# A nanobody against a DUF2795 protein from Actinoplanes

The starting design is a 118-residue nanobody that sits across the helices of a DUF2795 domain-containing protein from Actinoplanes. All structures and binding effects described here are model predictions, not experimental findings.

Target, possibly one domain of the full protein: MNFGDMSFHGGIQNFGGQNTNTQNNYAAPGDQVRGLLTAIRDEHPDPSYADREIAAIRGEIADGTPEARGHVQSRLRQLAASAGSTRTVVEAAAAIGAIVAGHWPL

Starting nanobody: QVKLEESGGGLVQAGGSLRLSCAASGSTSSILVVGWFRQAPGKEREFVADISSRRSTTYYADSVKGRFTIYRDNYKNTVYLQMNSLKPEDTAVYYCNAMGRPPFSNYWGQGTQVTVSS

Here is the predicted structure of the unmutated complex.
Amino acid sequence: MNFGDMSFHGGIQNFGGQNTNTQNNYAAPGDQVRGLLTAIRDEHPDPSYADREIAAIRGEIADGTPEARGHVQSRLRQLAASAGSTRTVVEAAAAIGAIVAGHWPL
Amino acid sequence: QVKLEESGGGLVQAGGSLRLSCAASGSTSSILVVGWFRQAPGKEREFVADISSRRSTTYYADSVKGRFTIYRDNYKNTVYLQMNSLKPEDTAVYYCNAMGRPPFSNYWGQGTQVTVSS
């Protein structure tokens, strides 16, 4: 199972053809996770560690097994725990964890 | 609020090159990641590449690695997608996306058409 099967919303919000400044807060769950991982990679205080953990997370998402789900959640906790006071990393890891919890059945 | 405007699309022969631009305005200091997505007729939108704001960390879809390069110019608040060795399967509307700081809102441009003829 992968996040590609979990697309719920995405694209440009159009409202009656009147939107000249369109805001769309939605991205498909897999696309949101991908962007959040890029943000973690950018902001984490230990870039080499973050690169290794993110590569592992991407691989485990591609595997899609119940065991891989648990490994992803564990790695996200470790990324957050090692983030020091870097709020963006902590919040991004939490956001990914919520998406995984809601969209990756056991 | 963030506004994105894409440009640089057009018609090009297979093997050719194009450079897309995504100019950001508004609350641009809140942007964490800028990405390119594309949607061909009858297909779901797919990720192409993204770049982070602080360290210019990049990530590419496998289908474009080695052919496309994403980079940015901080003075102009503009992210570029250099597309080389274009193939007919690269034909799509290309959309720029920006993801902001928490709560990680997404902002989308209106799209620019890229057409690659055989």

Numbering is sequential along each chain, not by an antibody scheme. The binder's CDR2 gathers around target R41, D42 and E43, while CDR1 rests on target T38, A39 and T88. CDR3 spans two helical stretches, setting F104 against target L36, E91, A92 and A95. The framework joins in, with W108 lying along the target loop at N24 and Y26.

## CDR2 and the helix around target D42

The first mutant is V33F/S52N. Binder V33 rests on target T38 and A39, and binder S52 hydrogen-bonds to target D42. The resulting complex is predicted to be far looser than the starting one. No reliable pose emerges, so crowding by either larger side chain is only a guess.

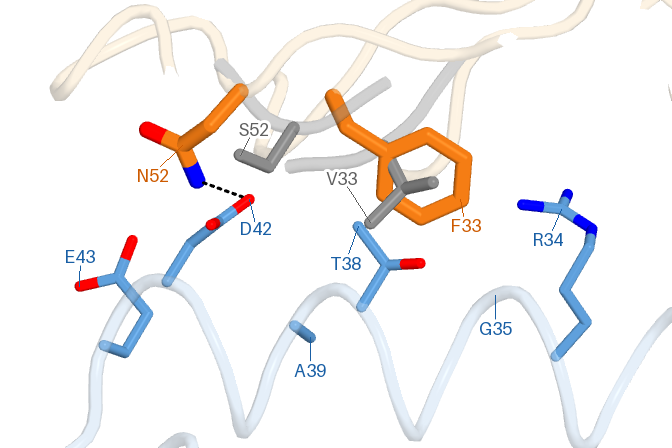
V33F/S52N near target T38, A39 and D42, with old side chains gray, new ones orange and target residues blue. Here and below, any dashes link polar atoms that lie close in one sampled model; the description keeps to bonds found in a majority of the models.

D50P/T57A replaces an aspartate that hydrogen-bonds to target T38 and a threonine lying against target R41. With this pair, the binder's modelled hold loosens greatly. Proline still touches T38 but cannot make the bond, and alanine lets go of R41. The binder shifts, and its R55 and T58 lose hydrogen bonds too, suggesting a disturbance across CDR2.

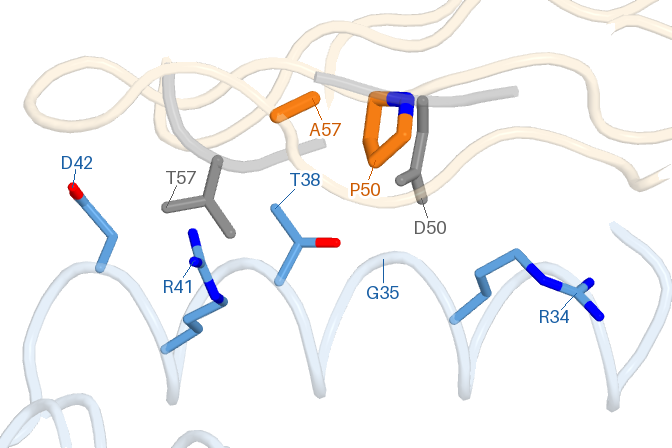
D50P/T57A beside target T38, R41 and D42.

Take S56N/T57Y, where the serine grazes target D42 and the threonine leans on target R41. It is predicted to help binding, and becomes the best design so far. Binder Y57 covers both R41 and D42, while N56 remains marginal. Binder S53 gains a backbone hydrogen bond to D42 as T58 loses its own to R41. The ring's broader surface is a plausible reason, though the replacements are not separated.

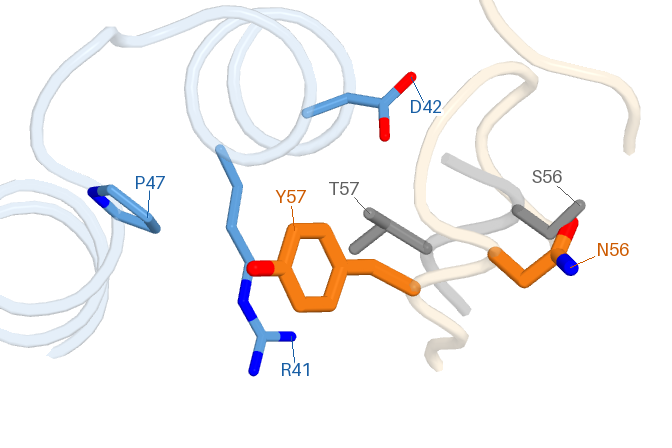
S56N/T57Y with target R41, D42 and P47.

On that background, S52R/Y57H/Y59A changes the serine bonded to target D42, the new tyrosine, and a second tyrosine lying on target R34 and R58. It makes predicted binding much weaker. The binder finds no convincing placement, and with three contacting residues altered, the blame cannot be divided.

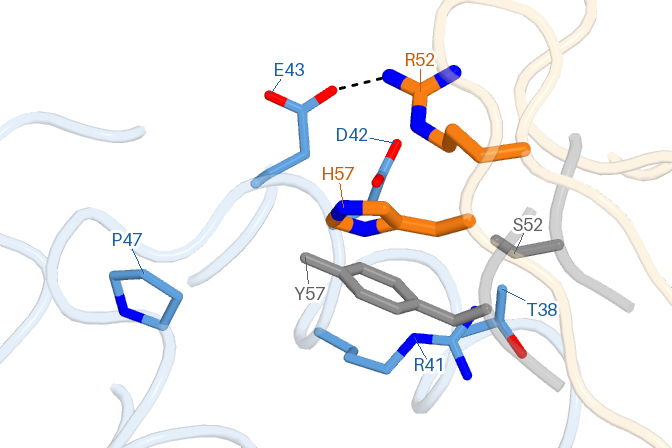
S52R and Y57H near target T38, R41 and D42.

S52R/Y57E replaces the same serine at target D42 and the ring over target R41 and D42. The complex is expected to be far looser than with the best design so far, and has no dependable pose. On paper both new charges complement the target, but arginine may simply not fit where serine sits.

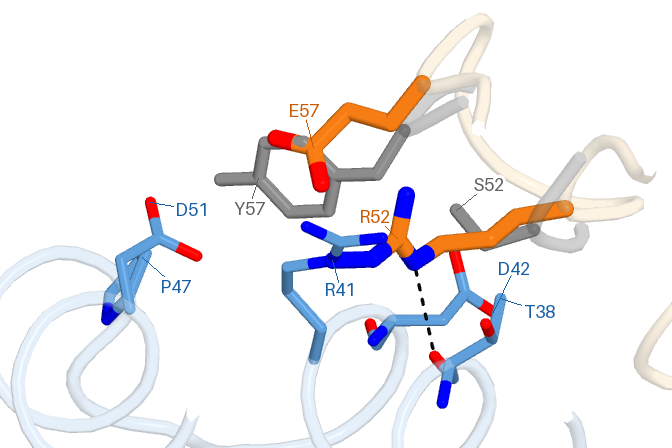
S52R/Y57E with target R41, D42 and D51.

## CDR3 and the neighboring loops

In L32E/R101H/P102R, the original leucine contacts target A39 and T88, the arginine brushes T88, and the proline rests on target E91. The computed hold slackens sharply. Binder H101 finds target L36, E91 and A92, and binder R102 forms a salt bridge with E91, though close to the like-charged target R87. Meanwhile the pose moves, binder E32 scarcely reaches the surface, and binder M99 and F104 both leave L36. The lost hydrophobic packing probably outweighs the gains.

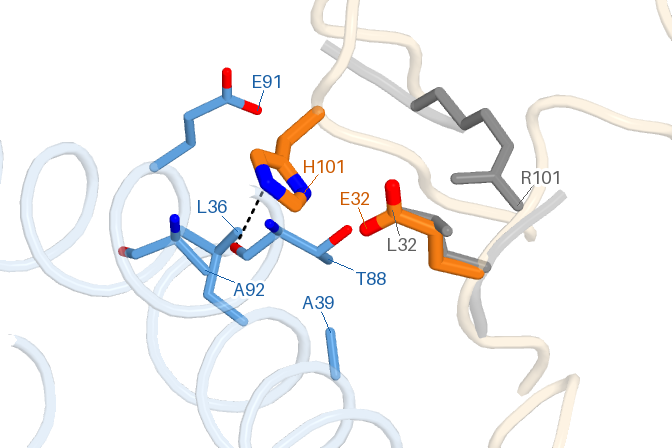
L32E and R101H among target L36, A39, T88 and E91.

Consider R54V/R101K/F104W. Binder R54 grips target D42 and pairs with E43, binder R101 skims target T88, and binder F104 sits on the patch around target L36 and A92. Predicted binding hardly changes, and the mutant is not kept. Tryptophan preserves the phenylalanine's contacts, while lysine makes no lasting one. Valine gives up the salt bridge but retains the backbone bond to D42, which may be the more important interaction there.

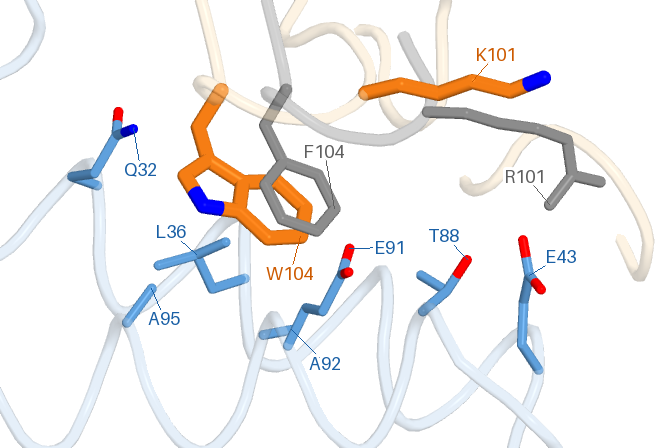
F104W and R101K with target L36, T88, E91, A92 and A95.

R54S/R55L/N106F removes two arginines that clasp target D42, along with an asparagine hydrogen-bonded to target N25 and Q32. It makes modelled binding far weaker. The pose shifts, and although binder S54 and L55 keep their backbone bonds to D42, the links to target E43 and H44 disappear. Binder F106 lies on target I12, A27 and Q32 without hydrogen bonding. Polar losses at both ends of the interface may add up.

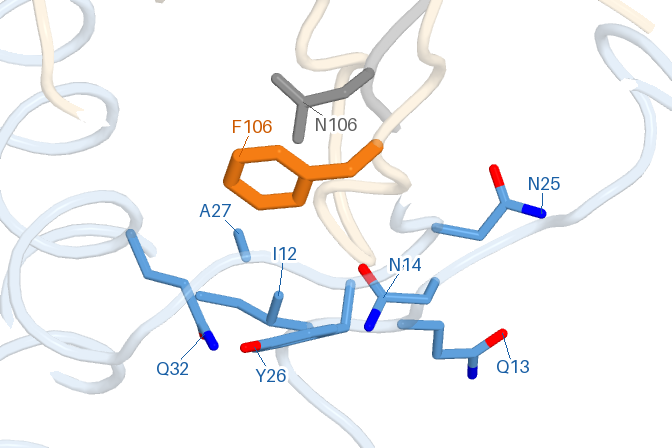
N106F beside target I12, N25, A27 and Q32.

S52R/R54Y/Y59E alters the serine at target D42, the arginine paired with target E43, and the tyrosine on target R34 and R58. The predicted complex is much looser than with the best design so far. There is no trustworthy pose to inspect, as with the earlier mutants containing S52R.

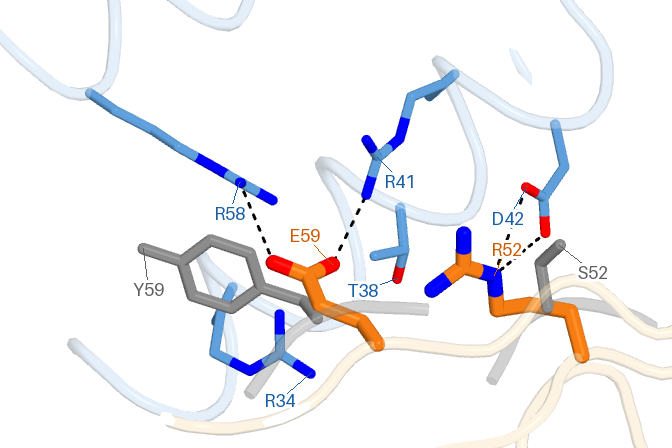
Y59E and S52R near target R34, D42 and R58.

## The helical face from target Q32 to D42

M99L/N106Y replaces a methionine lying across target Q32, G35 and L36, and the asparagine bonded to target N25 and Q32. The computed hold is essentially unchanged, and neither replacement is carried forward. In a shifted pose, leucine keeps L36 and tyrosine leans on Q32. The asparagine's hydrogen bonds go, as does the backbone bond from binder F104 to Q32, so these seem dispensable here.

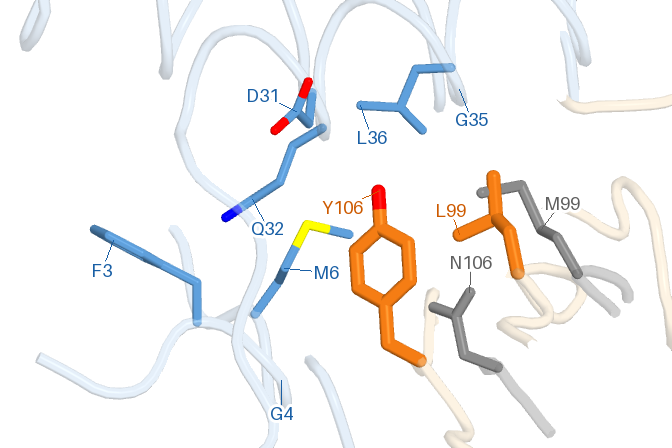
M99L/N106Y with target Q32, G35 and L36.

Now take S53A/M99L, pairing that same methionine replacement with one at a serine whose backbone bonds to target D42. It has no clear effect on predicted binding and is set aside. Alanine keeps the bond, which needs no hydroxyl, and leucine covers target G35 and L36, apparently an adequate substitute for methionine.

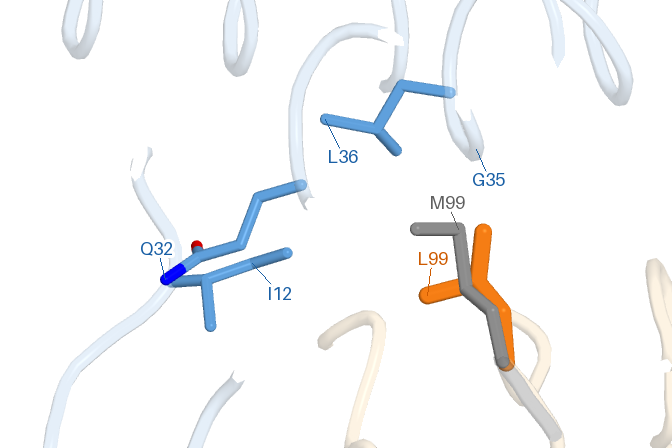
M99L beside target Q32, G35 and L36.

D50Y/Y57K/M99L changes an aspartate that in this design only skims target R34, G35 and T38, the tyrosine over target R41 and D42, and the methionine on target L36. It leaves expected binding about the same and is not adopted. As the pose adjusts, binder Y50 settles on R34 and G35, and binder K57 forms a salt bridge with target D51 while sitting near the positive R41. Gains and losses may cancel.

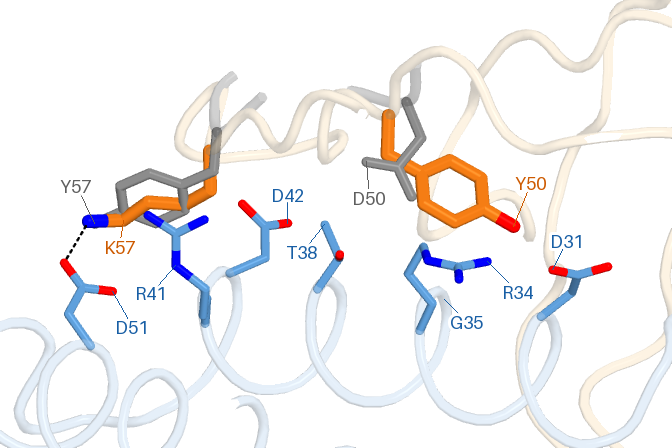
D50Y and Y57K with target R34, G35, R41 and D51.

In V34T/N56S/Y57S, the valine has no stable target contact, the asparagine grazes target D42, and the tyrosine covers target R41 and D42. This complex is predicted to be looser than with the best design so far. Binder S57 reaches only R41, and binder S53 loses its backbone bond to D42, although T58 regains one to R41. This roughly undoes the earlier gain and suggests that covering D42 matters.

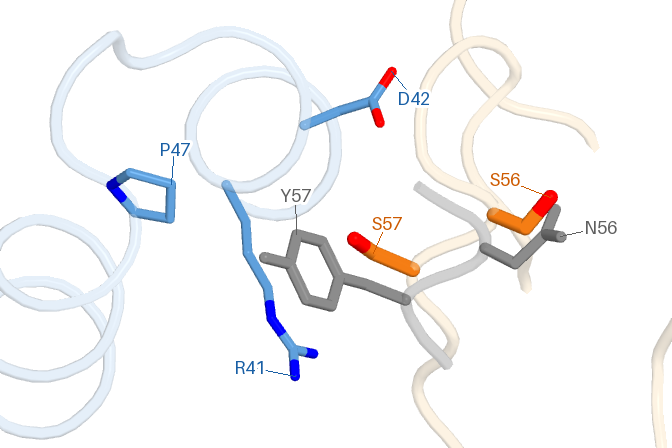
Y57S and N56S near target R41, D42 and P47.

## The CDR2 and CDR3 ends of the interface

S52R/Y107W replaces the serine bonded to target D42 and a tyrosine in glancing contact with target Q23 and N25. The modelled hold loosens drastically, leaving no credible pose. Every replacement of binder S52 has ended this way, whatever accompanies it, which points to a need for a small side chain, though none is tested alone.

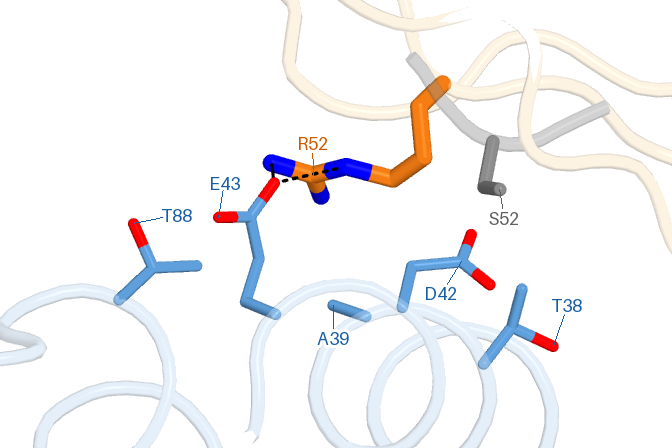
S52R among target T38, A39, D42 and E43.

Turn to S53A/P102R/P103G. The serine's backbone bonds to target D42, the first proline rests on target E91, and the second has no consistent contact. The combination is predicted to help binding and becomes the best design so far. Binder A53 keeps the backbone bond, while neither R102 nor G103 steadily touches the target, so their contacts do not explain the gain. Removing the prolines may let CDR3 settle differently: in this design, binder R101 reaches target E43 and T88.

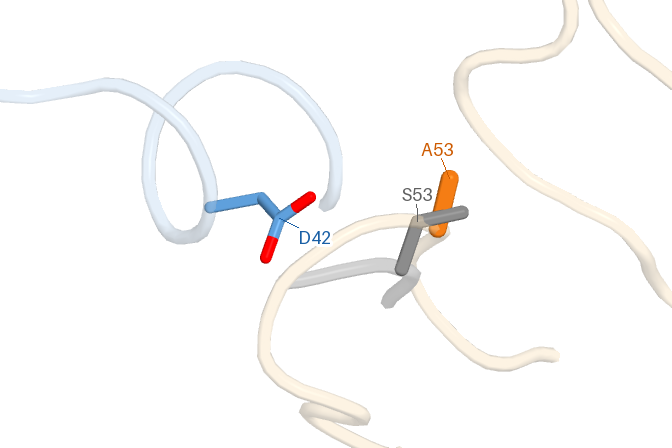
S53A beside target D42.

Built on that design, Y57F/T58A/F104R changes the tyrosine on target R41 and D42, a threonine grazing R41, and the phenylalanine on target L36, E91, A92 and A95. It makes computed binding much weaker. Binder F57 retains the tyrosine's packing, but A58 and R104 have no stable contacts. The pose moves, separating binder D50 from target T38 and binder R101 from target E43. Vacating the largely nonpolar patch is the likeliest cause.

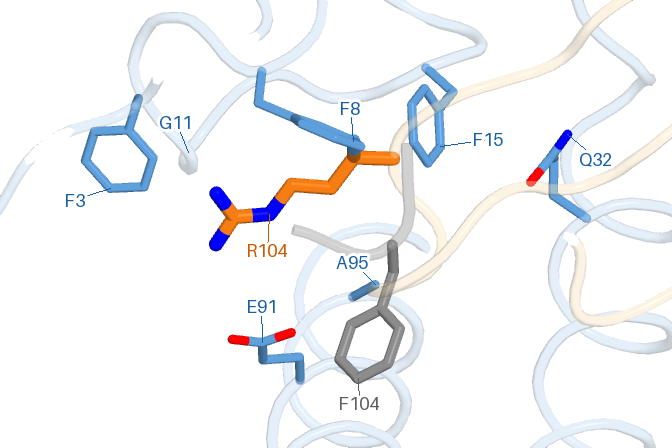
F104R with target Q32, E91 and A95.

Y57S/N106Q removes the ring over target R41 and D42 and lengthens the amide that hydrogen-bonds to target Q32. The complex is expected to be looser than with the best design so far. Serine again misses D42, and glutamine only brushes its neighbors. In the shifted pose, binder F104 and W108 lose hydrogen bonds to target Q32 and Y26, despite new bonds from CDR2 to R41. Both Y57S mutants fare worse, which hints that the ring is missed.

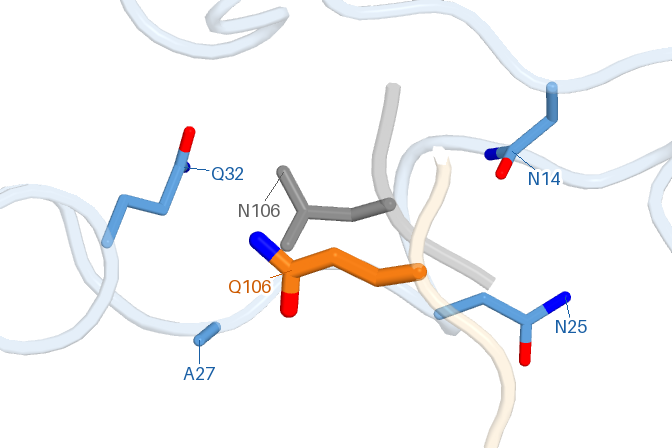
N106Q near target N14, N25, A27 and Q32.

A53S/N56S/G103R restores two serines, one where the backbone bonds to target D42 and one that merely grazes it, and replaces a glycine with no steady contact. The predicted hold stays about the same, so the mutant is not retained. The pose shifts and binder R103 hydrogen-bonds to target H9, a peripheral contact that seems to add little.

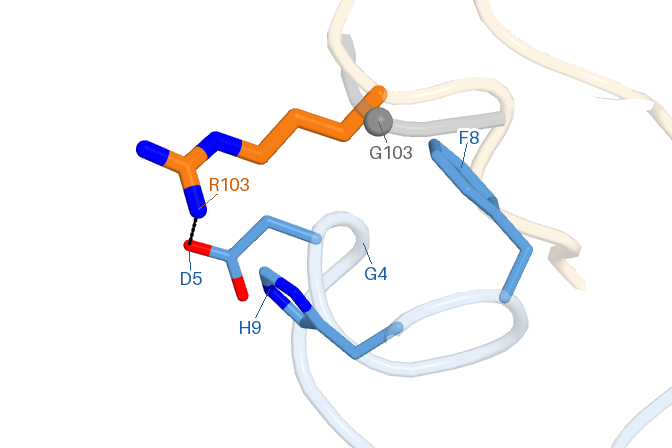
G103R beside target F8 and H9.

Consider L32Y/R101T. The leucine rests on target A39 and T88, while the arginine forms a salt bridge with target E43 and a hydrogen bond to T88. The pair is predicted to hurt binding badly. Tyrosine keeps the packing and adds its own bond to T88, but threonine makes no lasting contact, and binder W108 loses its bond to target Y26. Losing the arginine may be responsible, though the earlier mutant containing R101K was tolerated when this position was hardly engaged.

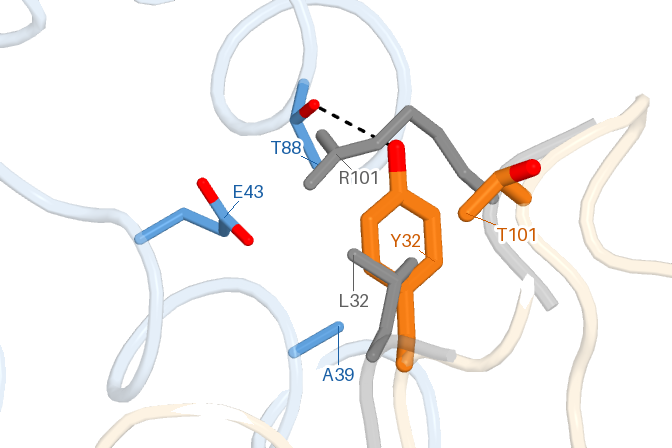
L32Y/R101T with target A39, E43 and T88.

## The whole interface

The best design overall carries S53A/S56N/T57Y/P102R/P103G. It is predicted to bind far better than the starting design, and its interface is modelled with confidence.

Final nanobody: QVKLEESGGGLVQAGGSLRLSCAASGSTSSILVVGWFRQAPGKEREFVADISARRNYTYYADSVKGRFTIYRDNYKNTVYLQMNSLKPEDTAVYYCNAMGRRGFSNYWGQGTQVTVSS

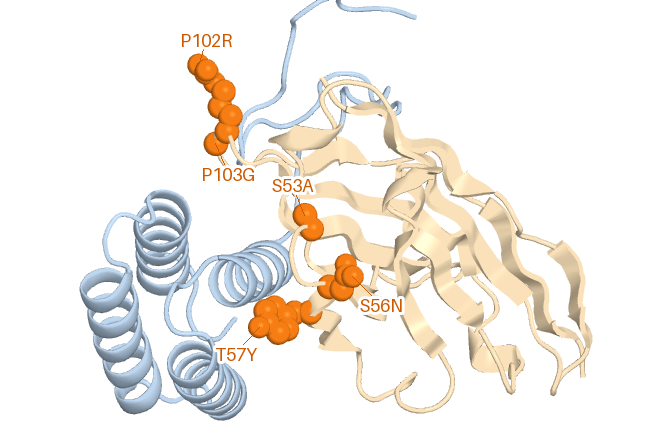
The final complex, with the target pale blue, the binder pale orange and side chains that differ from the start as orange spheres.

The predictions favor a binder that surrounds target D42. That means a small hydrogen-bonding serine at binder position 52, backbone bonds from positions 53 to 55, and preferably an aromatic ring at 57 across target R41 and D42. Binder V33, D50 and Y59 line the same helix, although their individual contributions are unresolved.

On the other side, they favor a large aromatic at binder position 104, phenylalanine or tryptophan, against target L36, E91, A92 and A95. Methionine or leucine at binder 99 and leucine at 32 extend the nonpolar packing. The favored CDR3 has no prolines at 102 and 103, and keeps an arginine at 101 that reaches target E43 and T88.

The changes to avoid, all inferred from combined replacements, are bulk at binder position 52, proline at 50, a small residue at 57, a short one at 101, and charge at 32 or 104. New salt bridges or hydrogen bonds at the rim appear to count for less than preserving the contacts around target D42 and L36.